A glutamate, its negative charge set among threonines and a histidine on a patch of β-strands, marked the site addressed here. The target was a bacterial acyl-CoA thioester hydrolase (thioesterase-3), and its partner was a helical minibinder of 69 residues. Nothing was measured in a laboratory: every structure and outcome was a computed prediction.

Target sequence: MDDNGFSIFTTRLQVRPDDIDLNAHVHHSRYLDYVLAARFDQMERCYGMSMGQFLERGLSWFVRTAHIEHLRPLAMGQWMTVETRIGNIGRRGVRVDFEIHREVDGRLCAEGYFDYQLVSRDSGRPVTLPEDIVEQYSL

Starting binder: SDEEEIQAGIEEMASLIRQGDAEAAFDYAQQFQAKFFKRRGKTSTSPEYQKVSREFLRVYREALERANQ

Here is the predicted structure of the unmutated complex.
């Protein structure tokens, strides 16, 4: 993952039995779940901003766009690393870039980005990113 | 020195991988980095932490690749 000045964080995950399709490989839709789970972990562990803290502020993240390139498969029981970083910070949301590498051979399995939008839980409408969140992500 | 301590941490992680315990290696690396930088007043978003984290990940992948060949 090329350096763009934003922090890169990594989470280790294992393929779960529920993730496998009839072809004994991870169903393509499950890769997005891995990225979301990894970002959830990284928000708390690396930024000190748990999902619970956002919920207490009446805020939640909405995935507006997801783009993924599937390059190599993951299989039952395999471990992966999920790298993420901020790709761009917008007024009401962020782009998060990601890469998924399988541990069996270290190869890139998937890459792409999510466009997250911050929304009010009360109204369901987009909100402007609070300055403290922008500052934390810009580190 | 700090550089010697970091290299020793990287080698311990690599040793755990060679023993077949990638989970312990990854956890060790994460805990080492957090402890090392906490003592120095740095967080995971600091440039120094990020640089060390990338080196740990590079070695982690290389060691796994060798162990699986």
């Amino acid at each position: 993952m090329d350096d763009n000045g934003f922090s890169i964080f990594t989470t280790r995950l294992q393929v779960r039995p529920d993730d496998i399709d009839l072809n004994a490989h991870v169903h393509h839709s499950r890769y997005l779940d891995y990225v979301l789970a990894a970002r959830f972990d990284q928000m708390e562990r690396c930024y000190g901003m748990s999902m619970g803290q956002f919920l207490e502020r009446g805020l939640s993240w909405f995935v507006r766009t997801a783009h993924i390139e599937h390059l190599r498969p993951l299989a039952m029981g395999q471990w992966m690393t999920v790298e993420t970083r901020i790709g761009n910070i917008g007024r009401r949301g962020v782009r998060v870039d990601f890469e998924i590498h399988r541990e069996v051979d270290g190869r890139l399995c998937a890459e792409g980005y999510f466009d997250y939008q911050l929304v009010s839980r009360d109204s369901g409408r987009p909100v402007t990113l609070p300055e403290d969140i922008v500052e934390q992500y810009s580190l | 020195s700090d550089e010697e301590e970091i290299q020793a941490g990287i080698e311990e992680m690599a040793s755990l991988i060679r023993q077949g315990d990638a989970e312990a290696a990854f956890d060790y690396a994460q805990q080492f980095q957090a402890k090392f930088f906490k003592r120095r007043g740095k967080t995971s978003t600091s440039p120094e932490y990020q640089k060390v984290s990338r080196e740990f990940l590079r070695v982690y992948r290389e060691a796994l690749e060798r162990a699986n060949q």

That glutamate, target E83, formed a salt bridge with R61 on the binder's third helix. Along the same helix, Q50 hydrogen-bonded to the backbone of target I8, while Y60, L64 and N68 met the target loop around E103. The binder's second helix laid F26 against target T10 and R12, and the loop between these helices contributed S44 and T45. Each design was compared with its parent, the best binder up to that point.

## Design 1: T45→Y

Introducing T45→Y brought a decline in predicted binding. In the parent, this loop threonine rested against target Y47 and L139; with tyrosine, the binder could not be placed reliably. A large aromatic ring may not have fitted a space suited to a short, branched side chain. The starting binder remained the parent.

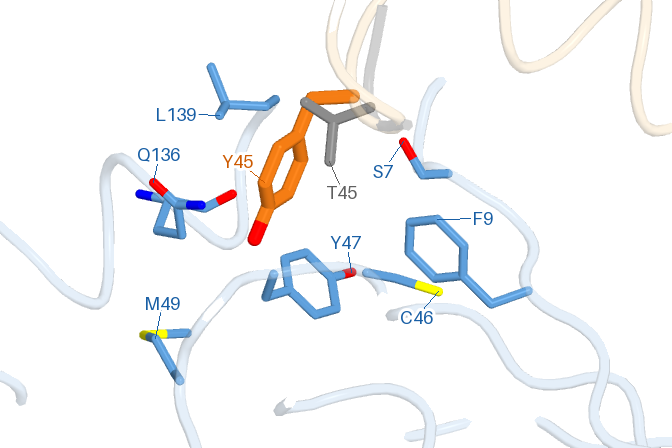
T45→Y laid onto the parent's pose near target F9, Y47 and L139, with the old side chain gray, the new one orange and target residues blue. Dashes in these pictures mark polar contacts in a single prediction; a bond that most other predictions lack is treated as absent in the text.

## Design 2: E23→Y

Next to the parent, the E23→Y variant was predicted to bind about equally well. The glutamate, on helix 2, had only grazed target R12. The tyrosine lay against target L36 and V63, with the binder in a different pose, so the similar outcome concealed a different interface. The mutation was not kept.

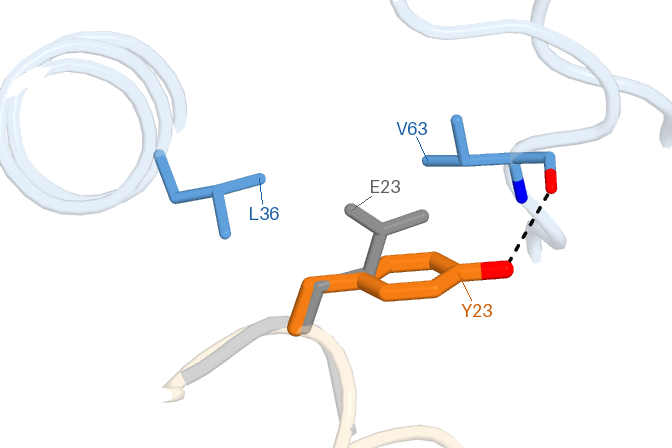
E23→Y beside target L36 and V63, with the parent laid onto the new pose.

## Design 3: S44→P

The computed verdict on S44→P was improved binding. The loop serine had touched target F9 and hydrogen-bonded to the backbone of target C46, whereas proline simply rested on C46. Binder A22, E23 and F26 gained contacts with target E103, R12 and T81, respectively, while binder Y60 lost its bond to R12 and its packing against E103. Proline restricts the backbone, and a stiffer loop may have outweighed the lost hydrogen bonds. This design became the parent.

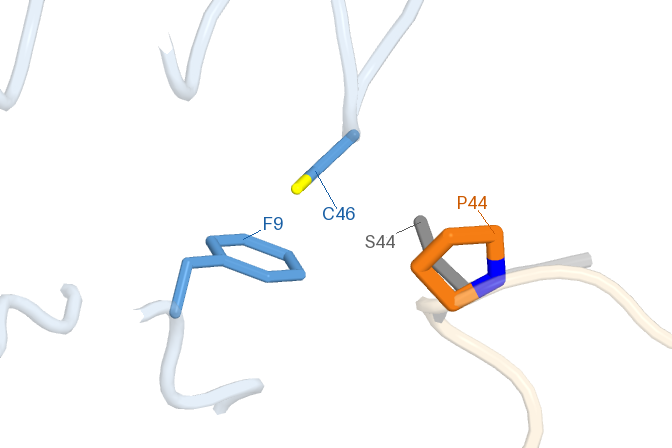
S44→P with target F9 and C46.

## Design 4: Q50→M + E65→N

Introducing Q50→M + E65→N produced a steep decline in predicted binding. On helix 3, Q50 had lain against target S7 and I8 and bonded to the I8 backbone, while E65 only brushed target D105. The variant had no dependable pose and was dropped. Methionine cannot reproduce an amide's hydrogen bonding, a plausible cause, but the two mutations were not separated.

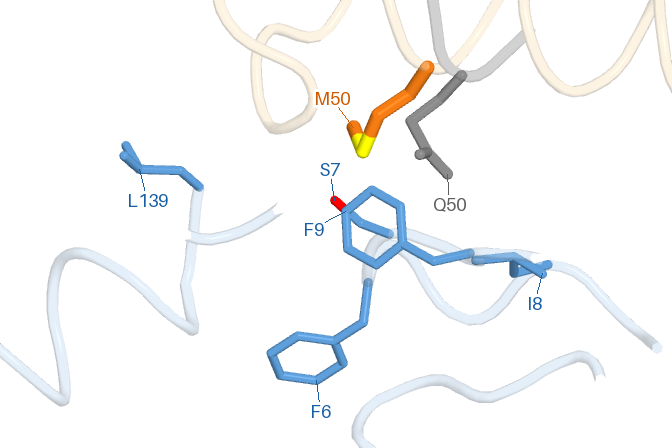
Q50→M beside target S7, I8 and F9.

## Design 5: T45→Y + R61→M

Compared with the parent, the T45→Y + R61→M variant was expected to bind far worse. Binder T45 had nestled among target F9, Y47 and L139, and binder R61 had paired with target E83 and hydrogen-bonded to target T81 and H101. No trustworthy arrangement emerged for the variant. It combined an already unfavorable tyrosine with the loss of a charge, and both may have contributed.

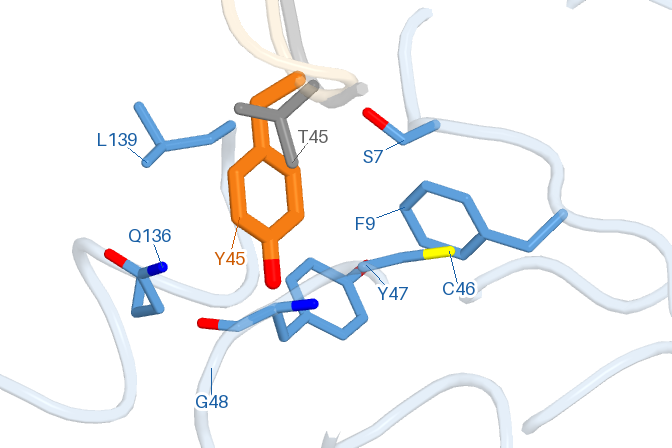
T45→Y laid onto the parent's pose among target F9, Y47 and L139.

## Design 6: E23→S

For E23→S, the predicted verdict was improved binding. Glutamate had leaned on target R12 without forming a salt bridge, whereas serine made a hydrogen bond to it. Binder P44 also gained contact with target F9. A short hydroxyl side chain seemed to meet the arginine better than a longer one of complementary charge. S23 was carried forward with P44.

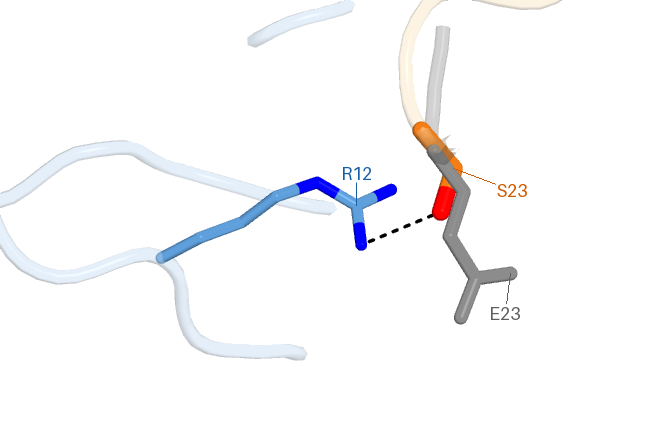
E23→S next to target R12.

## Design 7: Q50→N + Y60→H

With Q50→N + Y60→H came a large fall in predicted binding. In the parent, these helix 3 residues had hydrogen-bonded to the target's I8 backbone and to its E103, respectively. The variant's placement was uncertain. Asparagine keeps glutamine's amide on a shorter stem, and histidine has less reach than tyrosine, so this design alone could not assign the loss.

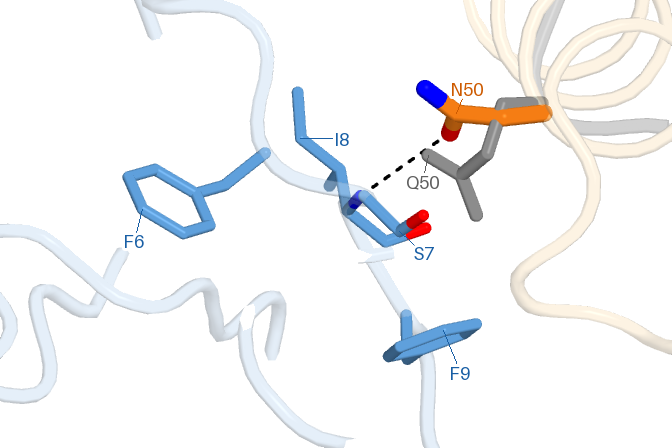
Q50→N alongside target S7, I8 and F9.

## Design 8: Y60→H

Set beside the same parent, the variant with Y60→H alone was predicted to bind about as well. The hydrogen bond to target E103 disappeared and histidine merely skimmed target T81, so that bond appeared dispensable. This pointed to Q50→N as the likelier cause of the preceding loss. The parent kept its tyrosine.

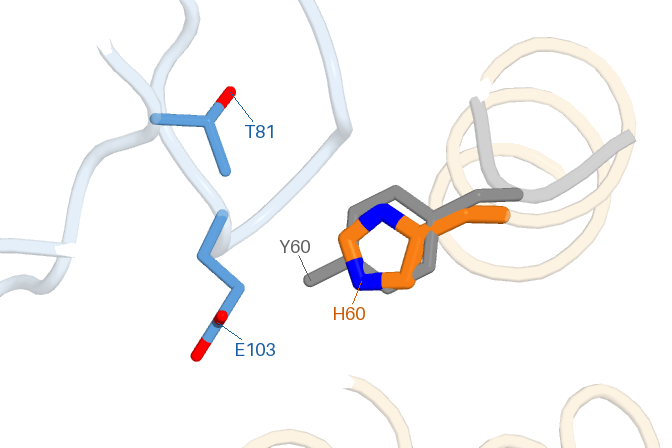
Y60→H with target T81 and E103.

## Design 9: L64→F

The verdict on L64→F was essentially unchanged predicted binding. On helix 3, leucine had touched target E103 and G106, and phenylalanine touched E103 and V104. Binder Q30 and L57 gained contacts with target R45 and T10, while binder A22, F26 and P44 gave up some packing. The gains and losses may have cancelled, and the mutation was left behind.

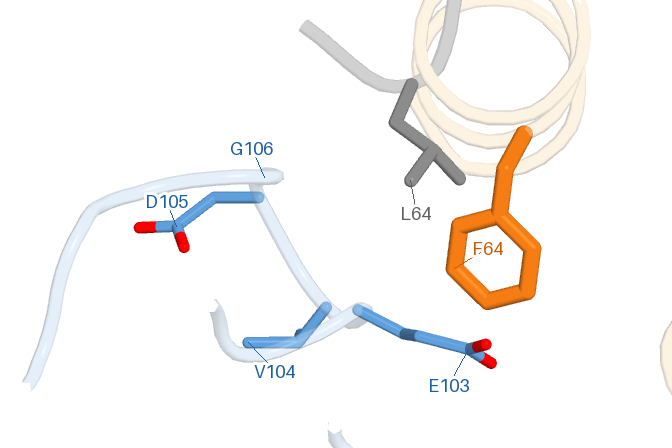
L64→F by target E103, V104, D105 and G106.

## Design 10: Q50→Y

Introducing Q50→Y sharply lowered predicted binding. Glutamine had fitted against target S7 and I8, bonded to the backbone of the latter, but the tyrosine variant found no convincing pose. Although tyrosine can form hydrogen bonds, its rigid ring probably could not put a polar group where the amide had been.

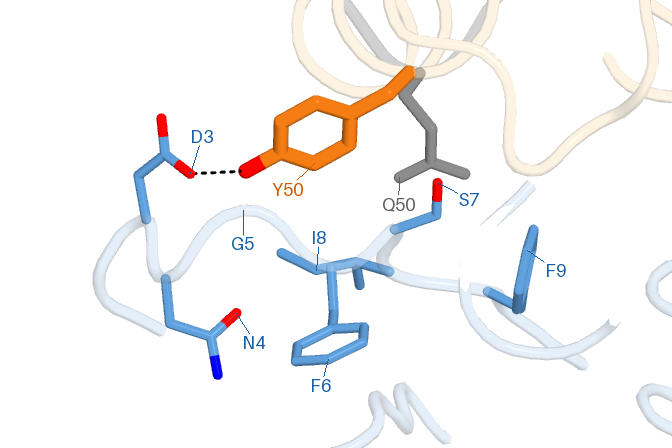
Q50→Y near the target stretch from D3 to F9.

## Design 11: Q50→R

Relative to the parent, the Q50→R variant was modelled as binding far worse. Arginine still lay against target S7, but its hydrogen bond went to the backbone of target G5, and contact with target I8 was lost. The longer side chain apparently overshot, and a bond elsewhere on the backbone seemed a poor substitute.

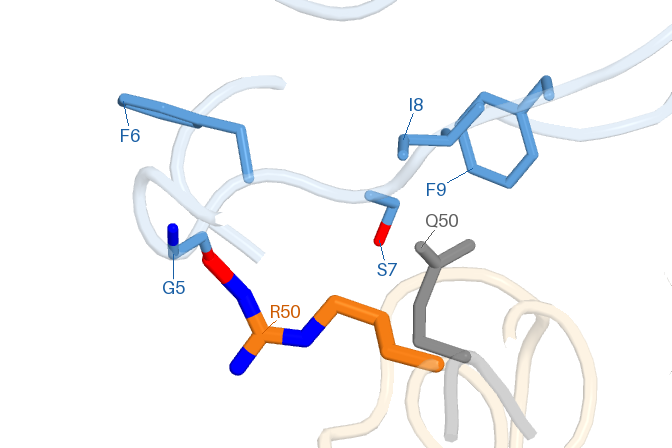
Q50→R with target G5, S7 and I8.

## Design 12: Q30→W

The computed verdict on Q30→W was greatly reduced binding. This helix 2 glutamine had made only glancing contact with target T10 and R45, yet with tryptophan the complex could not be modelled with confidence. A lightly engaged position need not have room to spare, and the bulky indole may have kept the surfaces apart.

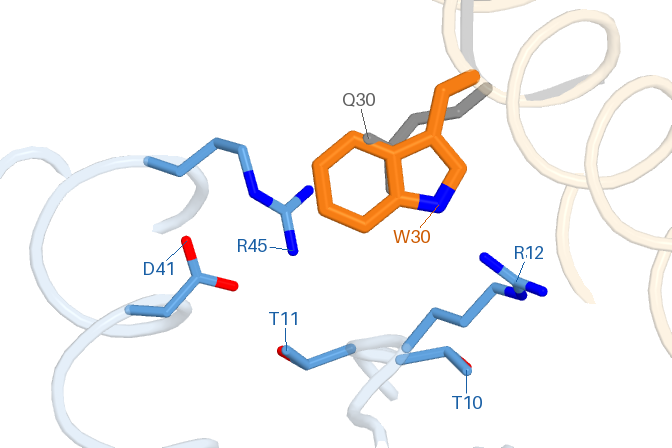
Q30→W laid onto the parent's pose near target T10, R12 and R45.

## Design 13: Q50→M + Y60→N

Making Q50→M + Y60→N led to a large drop in predicted binding. The pair removed both the amide that bonded to the target's I8 backbone and the phenol that bonded to target E103, leaving no reliable pose. Earlier results cast suspicion on binder position 50, although the asparagine could also have contributed.

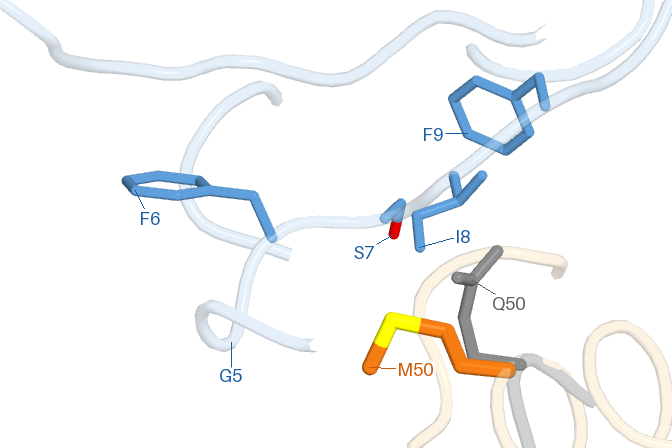
Q50→M laid onto the parent's pose beside target S7, I8 and F9.

## Design 14: Q50→W

Next to the parent, the Q50→W variant was predicted to bind far more weakly. Its position on the target was unresolved, so no new contacts could be assigned. Like tyrosine and arginine, tryptophan can donate a hydrogen bond, but it presumably lacked glutamine's slim shape and particular reach toward the target's I8 backbone.

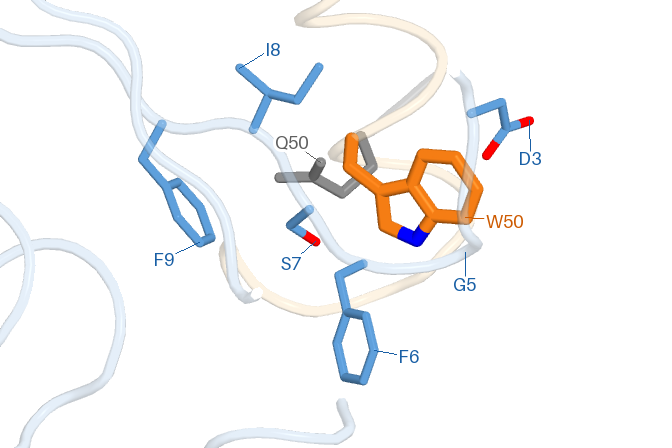
Q50→W near target F6, S7, I8 and F9.

## Design 15: Y60→Q

For Y60→Q, the predicted verdict was much reduced binding. Glutamine lost the bond to target E103 and made no lasting contact of its own, and binder F26 came away from target T10. Histidine had lost the same bond without penalty, which suggested that a flat ring mattered more here, perhaps as support for neighboring side chains.

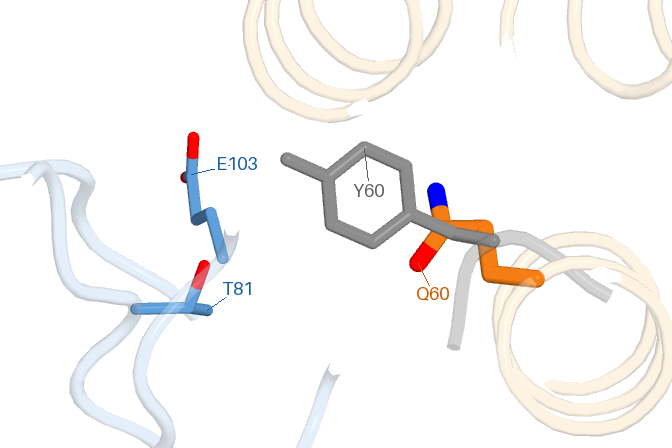
Y60→Q with target T81 and E103.

## Design 16: R61→M + L64→V

Introducing R61→M + L64→V caused a severe decline in predicted binding. Binder R61 had engaged target E83 and H101, and binder L64 had rested on target E103 and G106. The variant could not be positioned with any certainty. Loss of the salt bridge was a reasonable explanation, but the smaller valine could not be excluded.

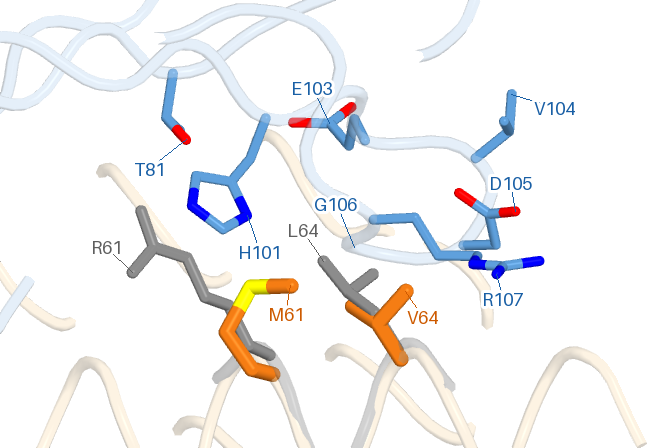
R61→M + L64→V laid onto the parent's pose near target T81, H101, E103 and G106.

## Design 17: R61→Q

Against the parent, the R61→Q variant was expected to bind far worse. Glutamine still touched target H101 but no longer bonded to it, and a neutral hydrogen bond replaced the salt bridge with target E83. Keeping the same neighbors was evidently not enough. Arginine's charge and reach probably mattered, in keeping with both designs containing R61→M.

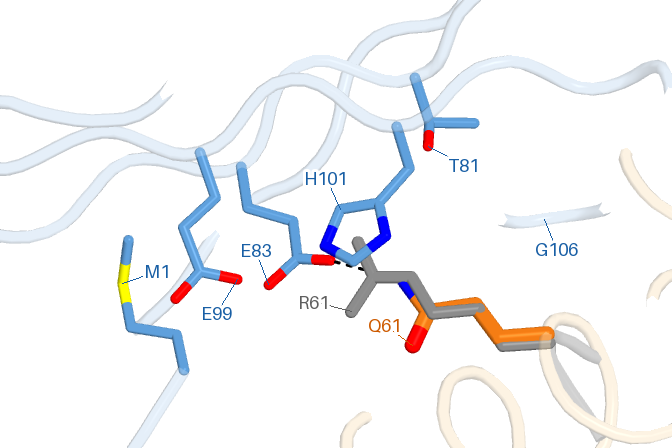
R61→Q among target T81, E83 and H101.

## Design 18: L57→F

The verdict on L57→F was improved predicted binding. On helix 3, leucine had lain against target E83, whereas phenylalanine settled on target T10. Its broad face may have covered the strand surface better, enough to offset the loss of binder R61's hydrogen bond to target H101. F57 joined S23 and P44 in the new parent.

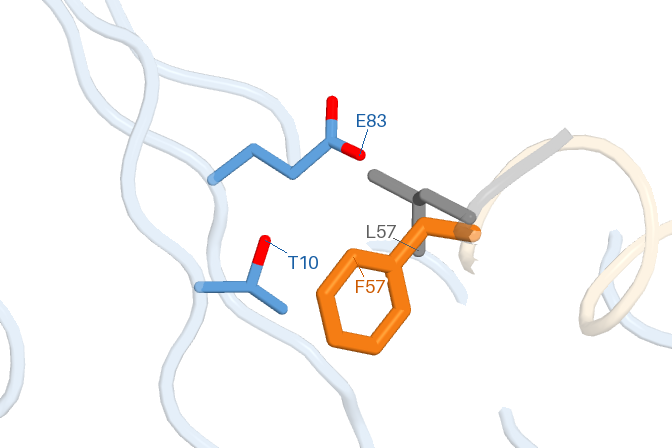
L57→F beside target T10 and E83.

## Design 19: L64→V + E65→V

Introducing L64→V + E65→V gave an improvement in predicted binding. Binder position 64 kept contact with target E103 but let go of G106, and position 65 exchanged a backbone-to-backbone hydrogen bond with target D105 for packing against it. Binder F57 spread onto target T81 and E83, and binder Q30 met target R45, while binder A22, F26 and Q50 lost some packing. Removing a negative charge beside an acidic loop may have helped, but neither valine was tested alone. Both were kept.

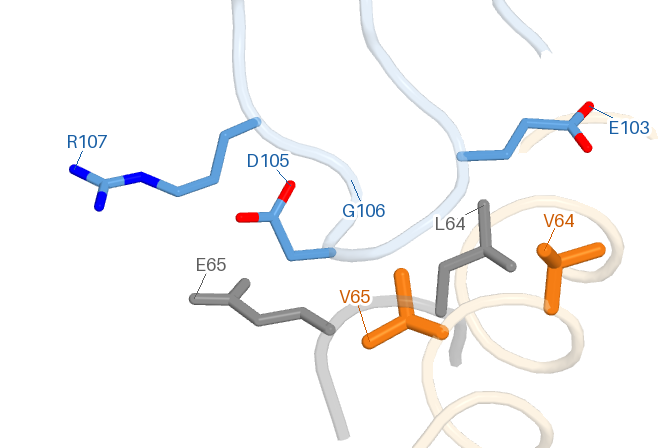
L64→V + E65→V by target E103, D105 and G106.

## The resulting binder and its site

The best design overall carried E23→S + S44→P + L57→F + L64→V + E65→V. It was predicted to bind far better than the starting binder, through a confidently modelled interface.

Final binder: SDEEEIQAGIEEMASLIRQGDASAAFDYAQQFQAKFFKRRGKTPTSPEYQKVSREFFRVYREAVVRANQ

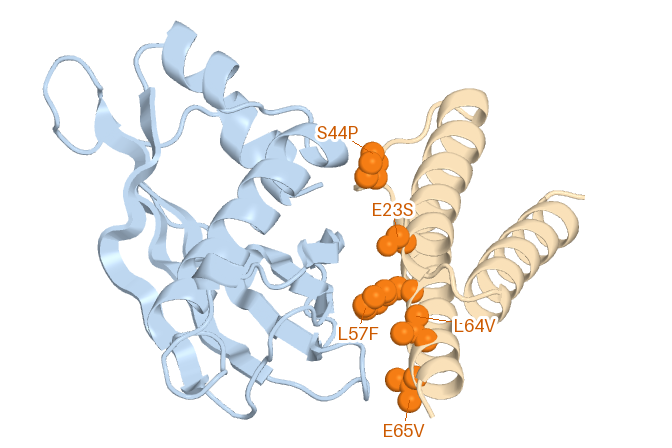
The whole final complex, with the target pale blue, the binder pale orange and the side chains that differ from the start as orange spheres.

The predictions favored a binder anchored by polar side chains on helix 3: glutamine at 50 to reach the target's I8 backbone, and arginine at 61 to pair with target E83. In the final complex, binder R54 also formed a salt bridge with that glutamate, though it was never varied. Between the anchors, the predictions favored phenylalanine at 57, lying across target T10, T81 and E83, and a ring at 60, either tyrosine or histidine. Valines at 64 and 65, taken as a pair, suited the target's acidic E103 and D105.

Elsewhere the predicted preference was for compact side chains: serine at 23 to bond with target R12, proline at 44 against target F9 and C46, and threonine at 45 beside target Y47 and L139. The changes to avoid, by the same predictions, were large aromatics at binder positions 30 and 45, loss of the ring at 60, a neutral residue at 61, and every replacement tried for Q50.